# Reshaping a nanobody against a DsrE family protein

The target, a DsrE family protein from Desulfosarcina variabilis: MSSSIPNRLTIVWSSADRGIAKTMVFMYATNARLEGWWDDVTVLIWGPSARLAARDPKIQTHMAHMQDAGVNLMASKRCADDYGVASALEEQGVKVVYSEAYLTEIIKSGEKLITF

The starting nanobody: QVQLVESGGGVVQPGRSLRLSCAASGSISSIVIMGWYRQAPGKQRELVASIFIRNGRTNYADSVKGRFTISRDNSKNTMYLQMNSLKPEDTAVYYCYALTPIRSGGIIVEVIRYWGQGTQVTVSS

Co-folded model of the target and the binder:
């Protein structure tokens, strides 16, 4: 059995700052996927960003564009429930899951993770 | 400067198959992804399948895995969606899409999205 770490990137998007979202999260995820730097790119929405993602139409357009480019969108269910936005995120194609075990597994496995 | 034309839609009974085609023309050398969306009446459009041009890697929505296959014929600049075991839930307008990057300084700074006109697929008794 191969012990290689998957060529996979997880981006935790936590900030509610629109500039950070656009210039760091959306741009890097899109480049990483379309240029083939990573085989899989996941953006995990965890924090105040959940409200931004659920409510801001321009941000939602960028999220749809990331999905078109093959980026996977996920959100912390606990965070989304705390903000009351879980249903809105699901309607946009975001997979809302309990993310704590998922993040722990990623960190322990040595997969690459970056937070904004 | 990319034009996409879909064909192959129609009315079929549950359990049958259809093959959709998407012919690309114009400035097609810069396309990095092609794929299919669908939109049923009153619903948001749903990504169905996509294929990365560089390495042929495919992605599928869970609802169509094992039933639909996306493929490409590079010599004709045509993408196909083979739809087997069709269900009434597959009824929708199917749209072909393509992405082309704009680069500056060696990174993608913008992505242009192109859409076809849509082709109707109806699965009913």
């Amino acid at each position: 059995m191969s012990s290689s770490i998957p060529n996979r990137l997880t981006i935790v998007w936590s900030s509610a700052d629109r500039g950070i979202a656009k210039t760091m999260v959306f741009m890097y995820a899109t480049n990483a996927r379309l240029e083939g730097w990573w085989d899989d790119v996941t953006v995990l929405i965890w924090g105040p960003s959940a409200r931004l993602a659920a409510r801001d139409p321009k941000i939602q357009t960028h999220m749809a564009h990331m999905q078109d480019a093959g980026v996977n969108l996920m959100a912390s269910k606990r965070c989304a429930d705390d903000y009351g936005v879980a249903s809105a995120l699901e309607e946009q194609g975001v997979k809302v899951v309990y993310s704590e075990a998922y993040l722990t597994e990623i960190i322990k496995s040595g997969e690459k993770l970056i937070t904004f | 400067q990319v034009q996409l034309v879909e064909s192959g839609g129609g009315v079929v009974q549950p359990g049958r198959s259809l093959r959709l085609s998407c012919a690309a023309s114009g400035s097609i050398s810069s396309i990095v992804i092609m794929g299919w969306y669908r939109q049923a009446p009153g619903k948001q459009r749903e990504l169905v399948a996509s294929i990365f041009i560089r390495n042929g890697r495919t992605n599928y929505a869970d609802s169509v895995k094992g039933r639909f296959t996306i493929s490409r014929d590079n010599s004709k600049n045509t993408m196909y969606l083979q739809m087997n075991s069709l269900k009434p839930e597959d009824t929708a307008v199917y749209y072909c899409y393509a992405l082309t990057p704009i680069r500056s300084g060696g990174i993608i700074v913008e992505v242009i999205r192109y859409w076809g006109q849509g082709t109707q697929v109806t699965v009913s008794s």

The site lay mostly on helices. One part of the target presented Asn31, Arg33, Leu34 and Glu35, followed by Asp39 in a loop. Another presented His65, Gln67, Asp68 and Ala69, followed by Gly70 and Asn72. The binder approached with its three CDR loops and part of its framework.

Every structure and outcome here is a computational prediction, and none comes from an assay. Residues are numbered sequentially along each chain, without an antibody numbering scheme. All substitutions were on the binder, and each step was compared with the template, the best design up to then.

## 1. Leu99→Tyr + Ile107→Leu

With Leu99→Tyr + Ile107→Leu, affinity was predicted to fall sharply. In CDR3, Leu99 had rested against the target's Asp68 and Ala69, while Ile107 only grazed the target. The variant could not be placed reliably, so its contacts offered no explanation, though tyrosine may have been too bulky.

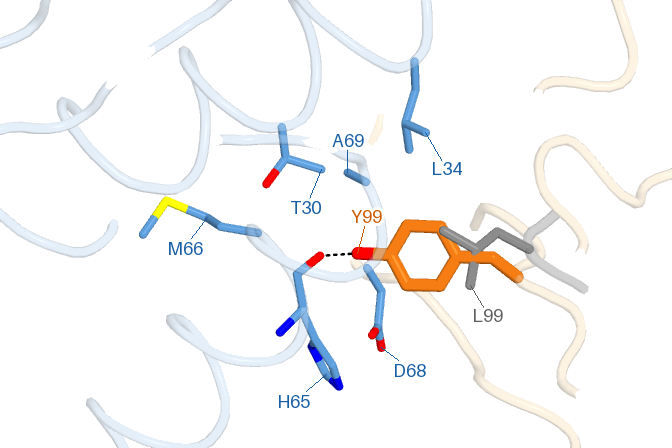
Leu99→Tyr near target Leu34, Asp68 and Ala69, with the old side chain gray, the new one orange and the target's residues blue. The close-ups each come from a single predicted structure, whose polar contacts are dashed; the text follows the consensus of the predictions, so the two can differ.

## 2. Ile28→Val + Phe52→Leu + Thr100→Val

The computed consequence of Ile28→Val + Phe52→Leu + Thr100→Val was stronger binding. In CDR2, Phe52 had touched target Arg33 and Leu34, and the smaller leucine kept only Leu34, a natural hydrophobic partner. Positions 28 and 100 made no lasting contact before or after. Elsewhere, binder Arg54 gained a salt bridge to target Glu35, and binder Val111 reached His65. All three substitutions entered the template, with the credit undivided.

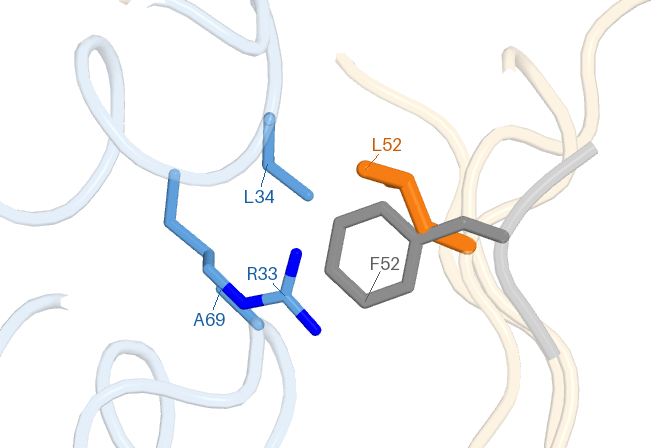
Phe52→Leu beside target Arg33 and Leu34.

## 3. Ile33→Pro + Asn59→Tyr

Ile33→Pro + Asn59→Tyr on the binder sent predicted binding down. Proline in CDR1 kept isoleucine's contact with target Leu34 but lost Ala69. In CDR2, where Asn59 had hardly engaged, tyrosine hydrogen-bonded to target Arg33 and the Asp39 backbone. Those bonds apparently did not make up for lost packing or a constrained loop.

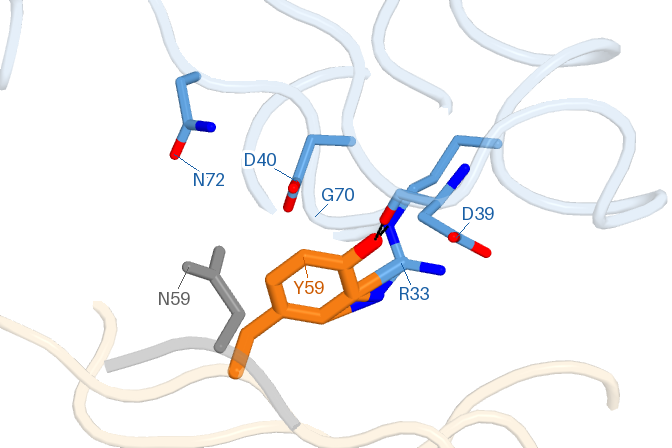
Asn59→Tyr near target Arg33, Asp39 and Asn72.

## 4. Val32→Thr + Ile33→Glu + Leu99→Ala

Much weaker binding was computed for Val32→Thr + Ile33→Glu + Leu99→Ala. The original side chains had together covered target Leu34, Asp68 and Ala69. No dependable pose emerged, but stripping hydrophobic surface and adding a negative charge near Asp68 were plausible causes.

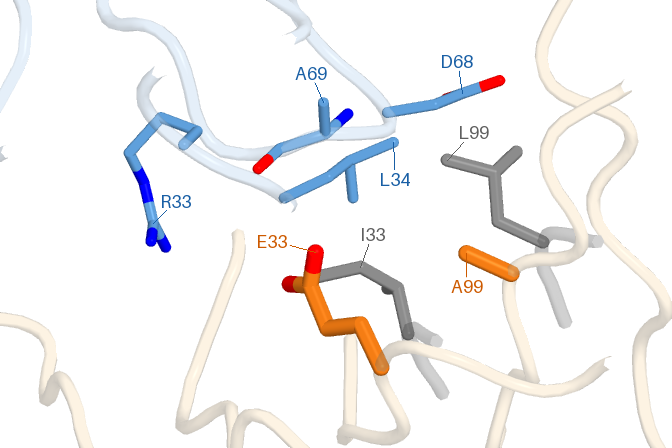
Ile33→Glu + Leu99→Ala near target Leu34, Asp68 and Ala69.

## 5. Ile33→Val + Arg54→Met + Leu99→Lys

Given Ile33→Val + Arg54→Met + Leu99→Lys, affinity was expected to decrease. Valine only brushed the target's Leu34 and Ala69, and methionine touched Glu35 without arginine's salt bridge. Lysine traded leucine's packing for a salt bridge to target Asp68 and a bond to the His65 backbone. The pose shifted, and binder Leu52 left Leu34, suggesting that a new charge pair was poor compensation for hydrophobic fit.

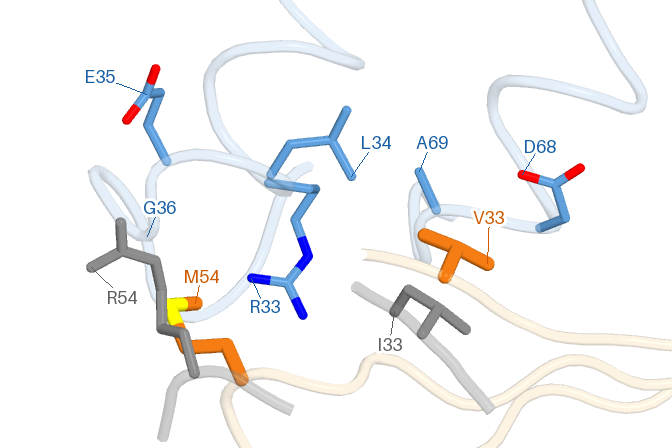
Arg54→Met + Ile33→Val near target Leu34, Glu35 and Ala69.

## 6. Arg54→Lys + Tyr97→Val + Arg103→Leu

The modelled consequence of Arg54→Lys + Tyr97→Val + Arg103→Leu was roughly preserved binding. Lysine maintained a salt bridge to target Glu35. In CDR3, Leu103 gave up arginine's bridge to that residue, and Val97 lost tyrosine's hold on the Asp68 backbone, which binder Ser50 now bonded instead. The lost contacts thus seemed replaceable, but the template stayed unchanged.

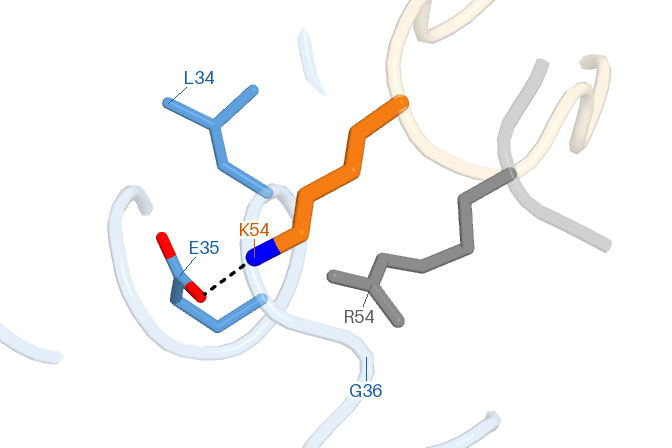
Arg54→Lys beside target Glu35 and Gly36.

## 7. Arg57→Asn + Ile107→Glu

Arg57→Asn + Ile107→Glu moved predicted binding up. In CDR2, Arg57 had formed a salt bridge with target Asp40, but in the starting design it had also sat close to the like-charged Arg33. Asparagine gave up the bridge, kept the Asp39 contacts and hydrogen-bonded to Arg33, plausibly replacing repulsion with attraction. Binder Asn59 settled onto target Gly70 and Asn72, while Glu107 made no stable contact. Both substitutions were carried forward.

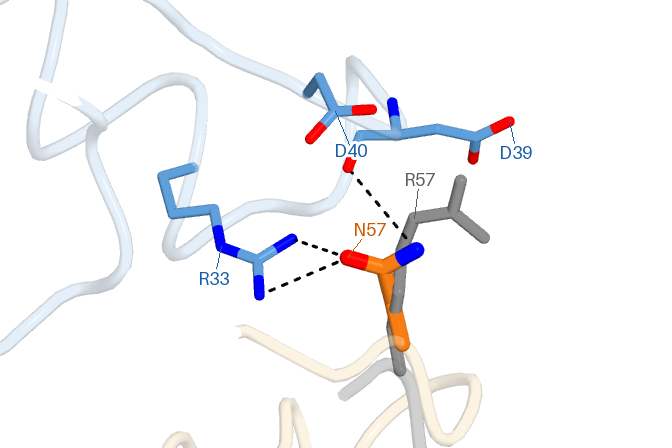
Arg57→Asn among target Arg33, Asp39 and Asp40.

## 8. Leu52→Trp + Arg54→His + Asn57→Arg

For Leu52→Trp + Arg54→His + Asn57→Arg, the computation gave weaker binding. Tryptophan lay against target Arg33 and Gly36 instead of Leu34, histidine let go of Glu35, and the restored arginine again put positive charge near Arg33. Binder Asn59 also lost its partners. Any of these could have contributed.

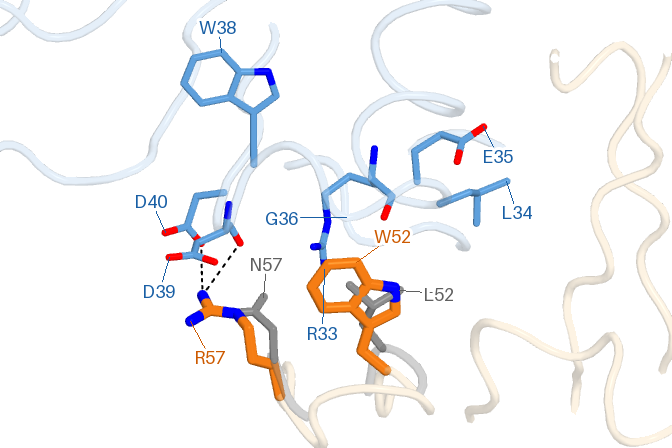
Leu52→Trp + Asn57→Arg near target Arg33, Leu34 and Asp39.

## 9. Arg54→Lys + Asn59→Gln + Ile108→Ser

In the case of Arg54→Lys + Asn59→Gln + Ile108→Ser, affinity was predicted to drop. Lysine held only the backbone of target Glu35, and the longer glutamine left Gly70 and Asn72 for Arg33, Asp39 and Asp40. In CDR3, serine preserved the backbone bond to target Asn31 but lost isoleucine's packing on Asn31, Leu34 and Glu35, a likely cost.

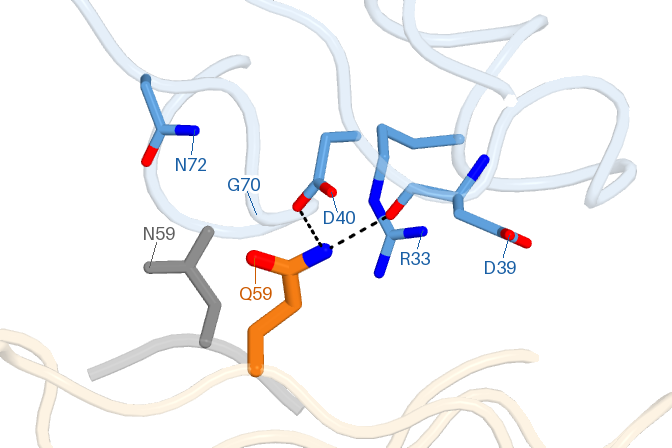
Asn59→Gln among target Arg33, Asp39, Gly70 and Asn72.

## 10. Ser50→Lys + Arg113→Lys

The predicted consequence of Ser50→Lys + Arg113→Lys was greatly weakened binding. Ser50 in CDR2 had only skimmed the target, and lysine there bonded to the Asp68 backbone. In CDR3, Lys113 kept arginine's salt bridge to target Asp68 but lost His65. Crowding at position 50 or the loss of arginine's flat guanidinium group might have been responsible.

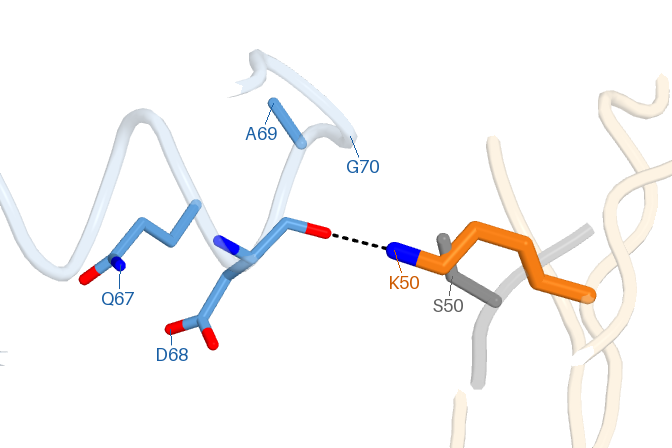
Ser50→Lys near target Asp68 and Gly70.

## 11. Arg113→Gln

Arg113→Gln alone took modelled binding far below the template's. Glutamine hydrogen-bonded to target Asp68, but both the salt bridge and the packing on His65 disappeared. A neutral bond seemed no match for arginine's combination of charge and reach.

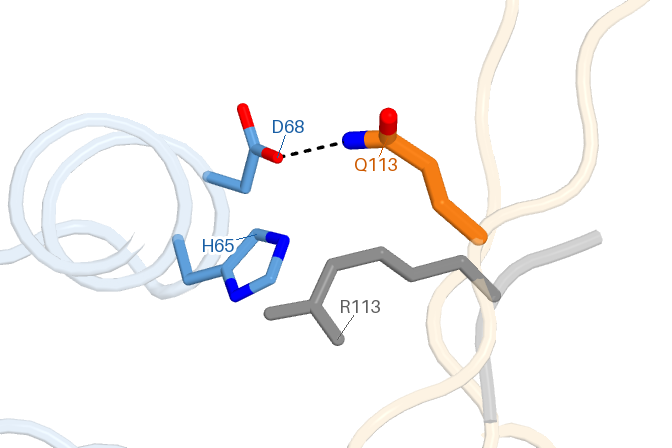
Arg113→Gln beside target His65 and Asp68.

## 12. Ile108→Phe

Weaker binding was computed for Ile108→Phe. Isoleucine had nestled against target Asn31, Leu34 and Glu35, whereas phenylalanine made no persistent contact and even lost the backbone bond to Asn31. Hydrophobicity alone was apparently insufficient, and the ring probably did not fit.

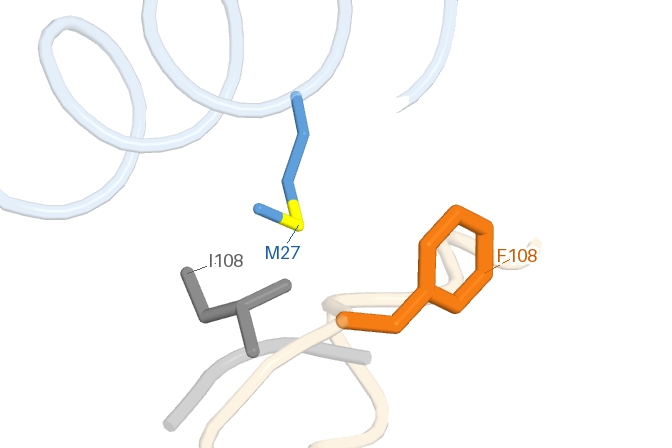
Ile108→Phe with target Met27, the old binder overlaid on the new pose.

## 13. Leu52→Phe + Tyr97→Trp + Gly106→Ser

With Leu52→Phe + Tyr97→Trp + Gly106→Ser, affinity was expected to decrease steeply. Phenylalanine again touched target Arg33 as well as Leu34. Tryptophan still lay against Asp68 but lacked tyrosine's bond to its backbone, and serine in CDR3, like glycine, scarcely met Glu35. The pose shifted. Since step 6 had tolerated losing that bond, added bulk seemed the likelier problem.

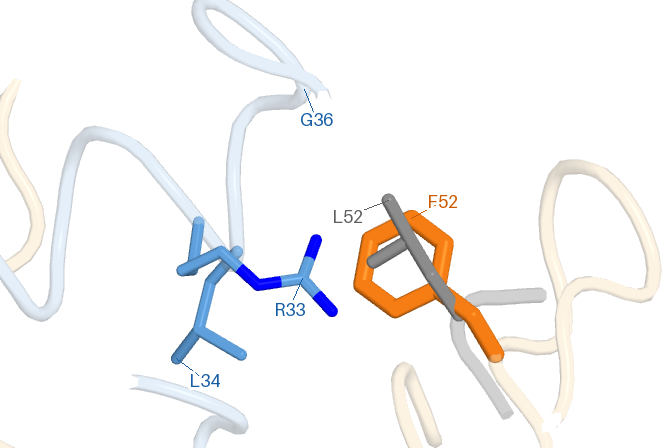
Leu52→Phe beside target Arg33, Leu34 and Gly36.

## 14. Ile33→Leu

The computed consequence of Ile33→Leu was strengthened binding. Isoleucine in this template touched only target Leu34, while leucine, branching farther from the backbone, spanned Leu34 and Ala69. Binder Tyr37 and Arg113 gained hydrogen bonds to target Asp68 and His65 respectively, although binder Arg45 lost a salt bridge to Asp68. Better hydrophobic fit probably explained the gain, and Leu33 joined the template.

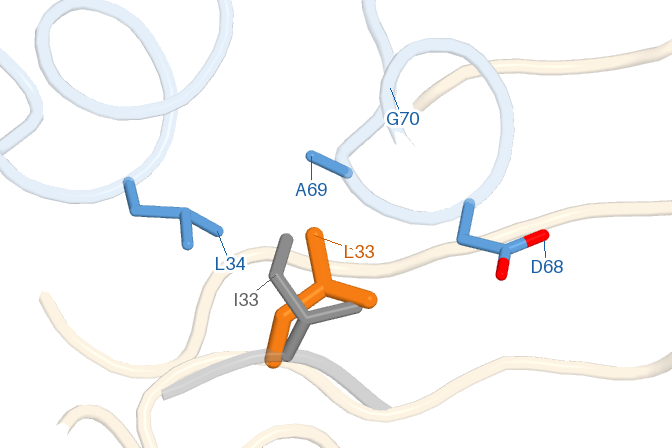
Ile33→Leu near target Leu34 and Ala69.

## 15. Leu33→His + Arg103→Tyr

Leu33→His + Arg103→Tyr left predicted binding below the template's. Histidine still touched target Leu34 and Ala69 and added bonds to the Asp68 and Ala69 backbone, but binder Tyr37 lost Asp68. Tyrosine reduced the salt bridge with target Glu35 to a hydrogen bond. Burying a polar ring may have cost more than its bonds returned.

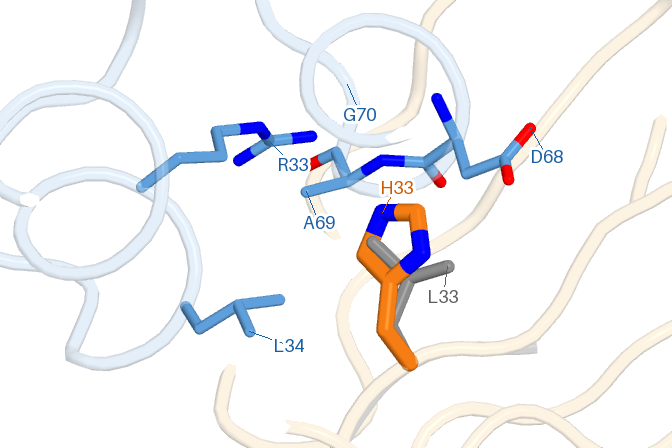
Leu33→His near target Leu34, Asp68 and Ala69.

## 16. Arg54→Thr + Val111→Leu

The computation for Arg54→Thr + Val111→Leu indicated much weaker binding. Threonine lost arginine's bond to the target's Glu35 backbone, while leucine in CDR3 touched Leu34 just as valine had. The binder also lost contacts with Gln67, Asp39 and Asn72. These changes did not clearly account for so large a drop.

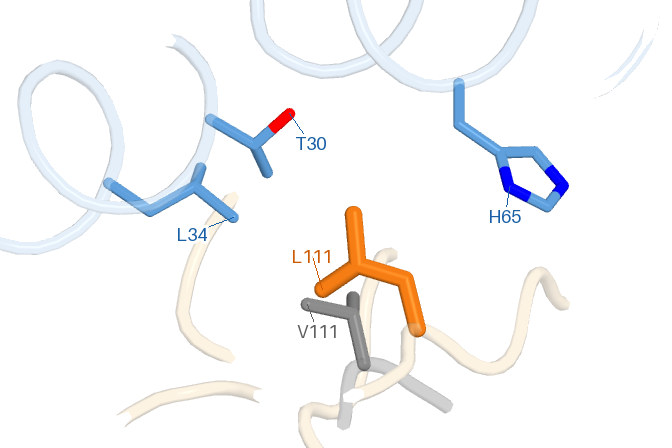
Val111→Leu near target Thr30, Leu34 and His65.

## 17. Leu99→Thr

In the event of Leu99→Thr, affinity was predicted to fall a long way. The shorter, more polar threonine touched target Leu34 but no longer reached Asp68 or Ala69. This lone substitution suggested that leucine's size and hydrophobicity both suited the spot, consistent with the tyrosine, alanine and lysine variants.

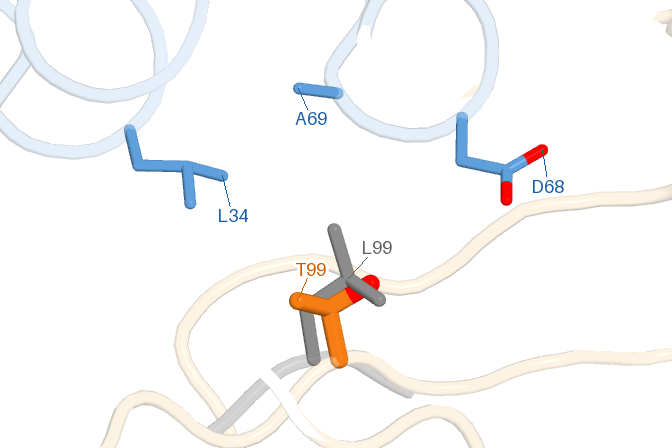
Leu99→Thr near target Leu34, Asp68 and Ala69.

## What the predictions favored

The best design came from step 14: QVQLVESGGGVVQPGRSLRLSCAASGSVSSIVLMGWYRQAPGKQRELVASILIRNGNTNYADSVKGRFTISRDNSKNTMYLQMNSLKPEDTAVYYCYALVPIRSGGEIVEVIRYWGQGTQVTVSS

It carried Ile28→Val + Ile33→Leu + Phe52→Leu + Arg57→Asn + Thr100→Val + Ile107→Glu. Its interface was modelled with confidence, and its predicted binding was far stronger than the starting nanobody's.

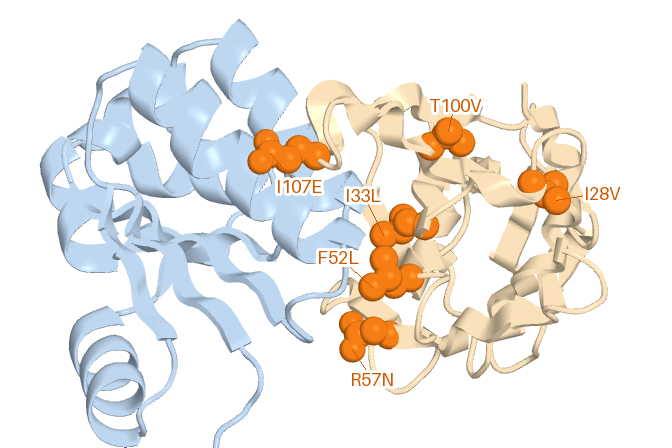
The final complex, target pale blue and binder pale orange, with side chains that differ from the start as orange spheres.

The predictions favored well-fitted aliphatic side chains over the target's Leu34 and Ala69: leucine at binder positions 33, 52 and 99, isoleucine at 108, and valine at 32 and 111. Single substitutions supported Leu33, Leu99 and Ile108 directly.

Around that patch, they favored Arg113 against target His65 and Asp68, with binder Tyr37 also bonding to Asp68. Short, neutral asparagines suited positions 57 and 59, facing target Arg33 and Asn72 respectively, though neither was tested alone. Every variant without a positive residue at 54, near target Glu35, fared worse, always alongside other substitutions. Tyr97 and Arg103 seemed more negotiable.

The predictions argued against rings or polar groups in the aliphatic patch, a neutral residue at 113 and, more tentatively, positive charge beside target Arg33. They rewarded a snug fit more reliably than an extra hydrogen bond.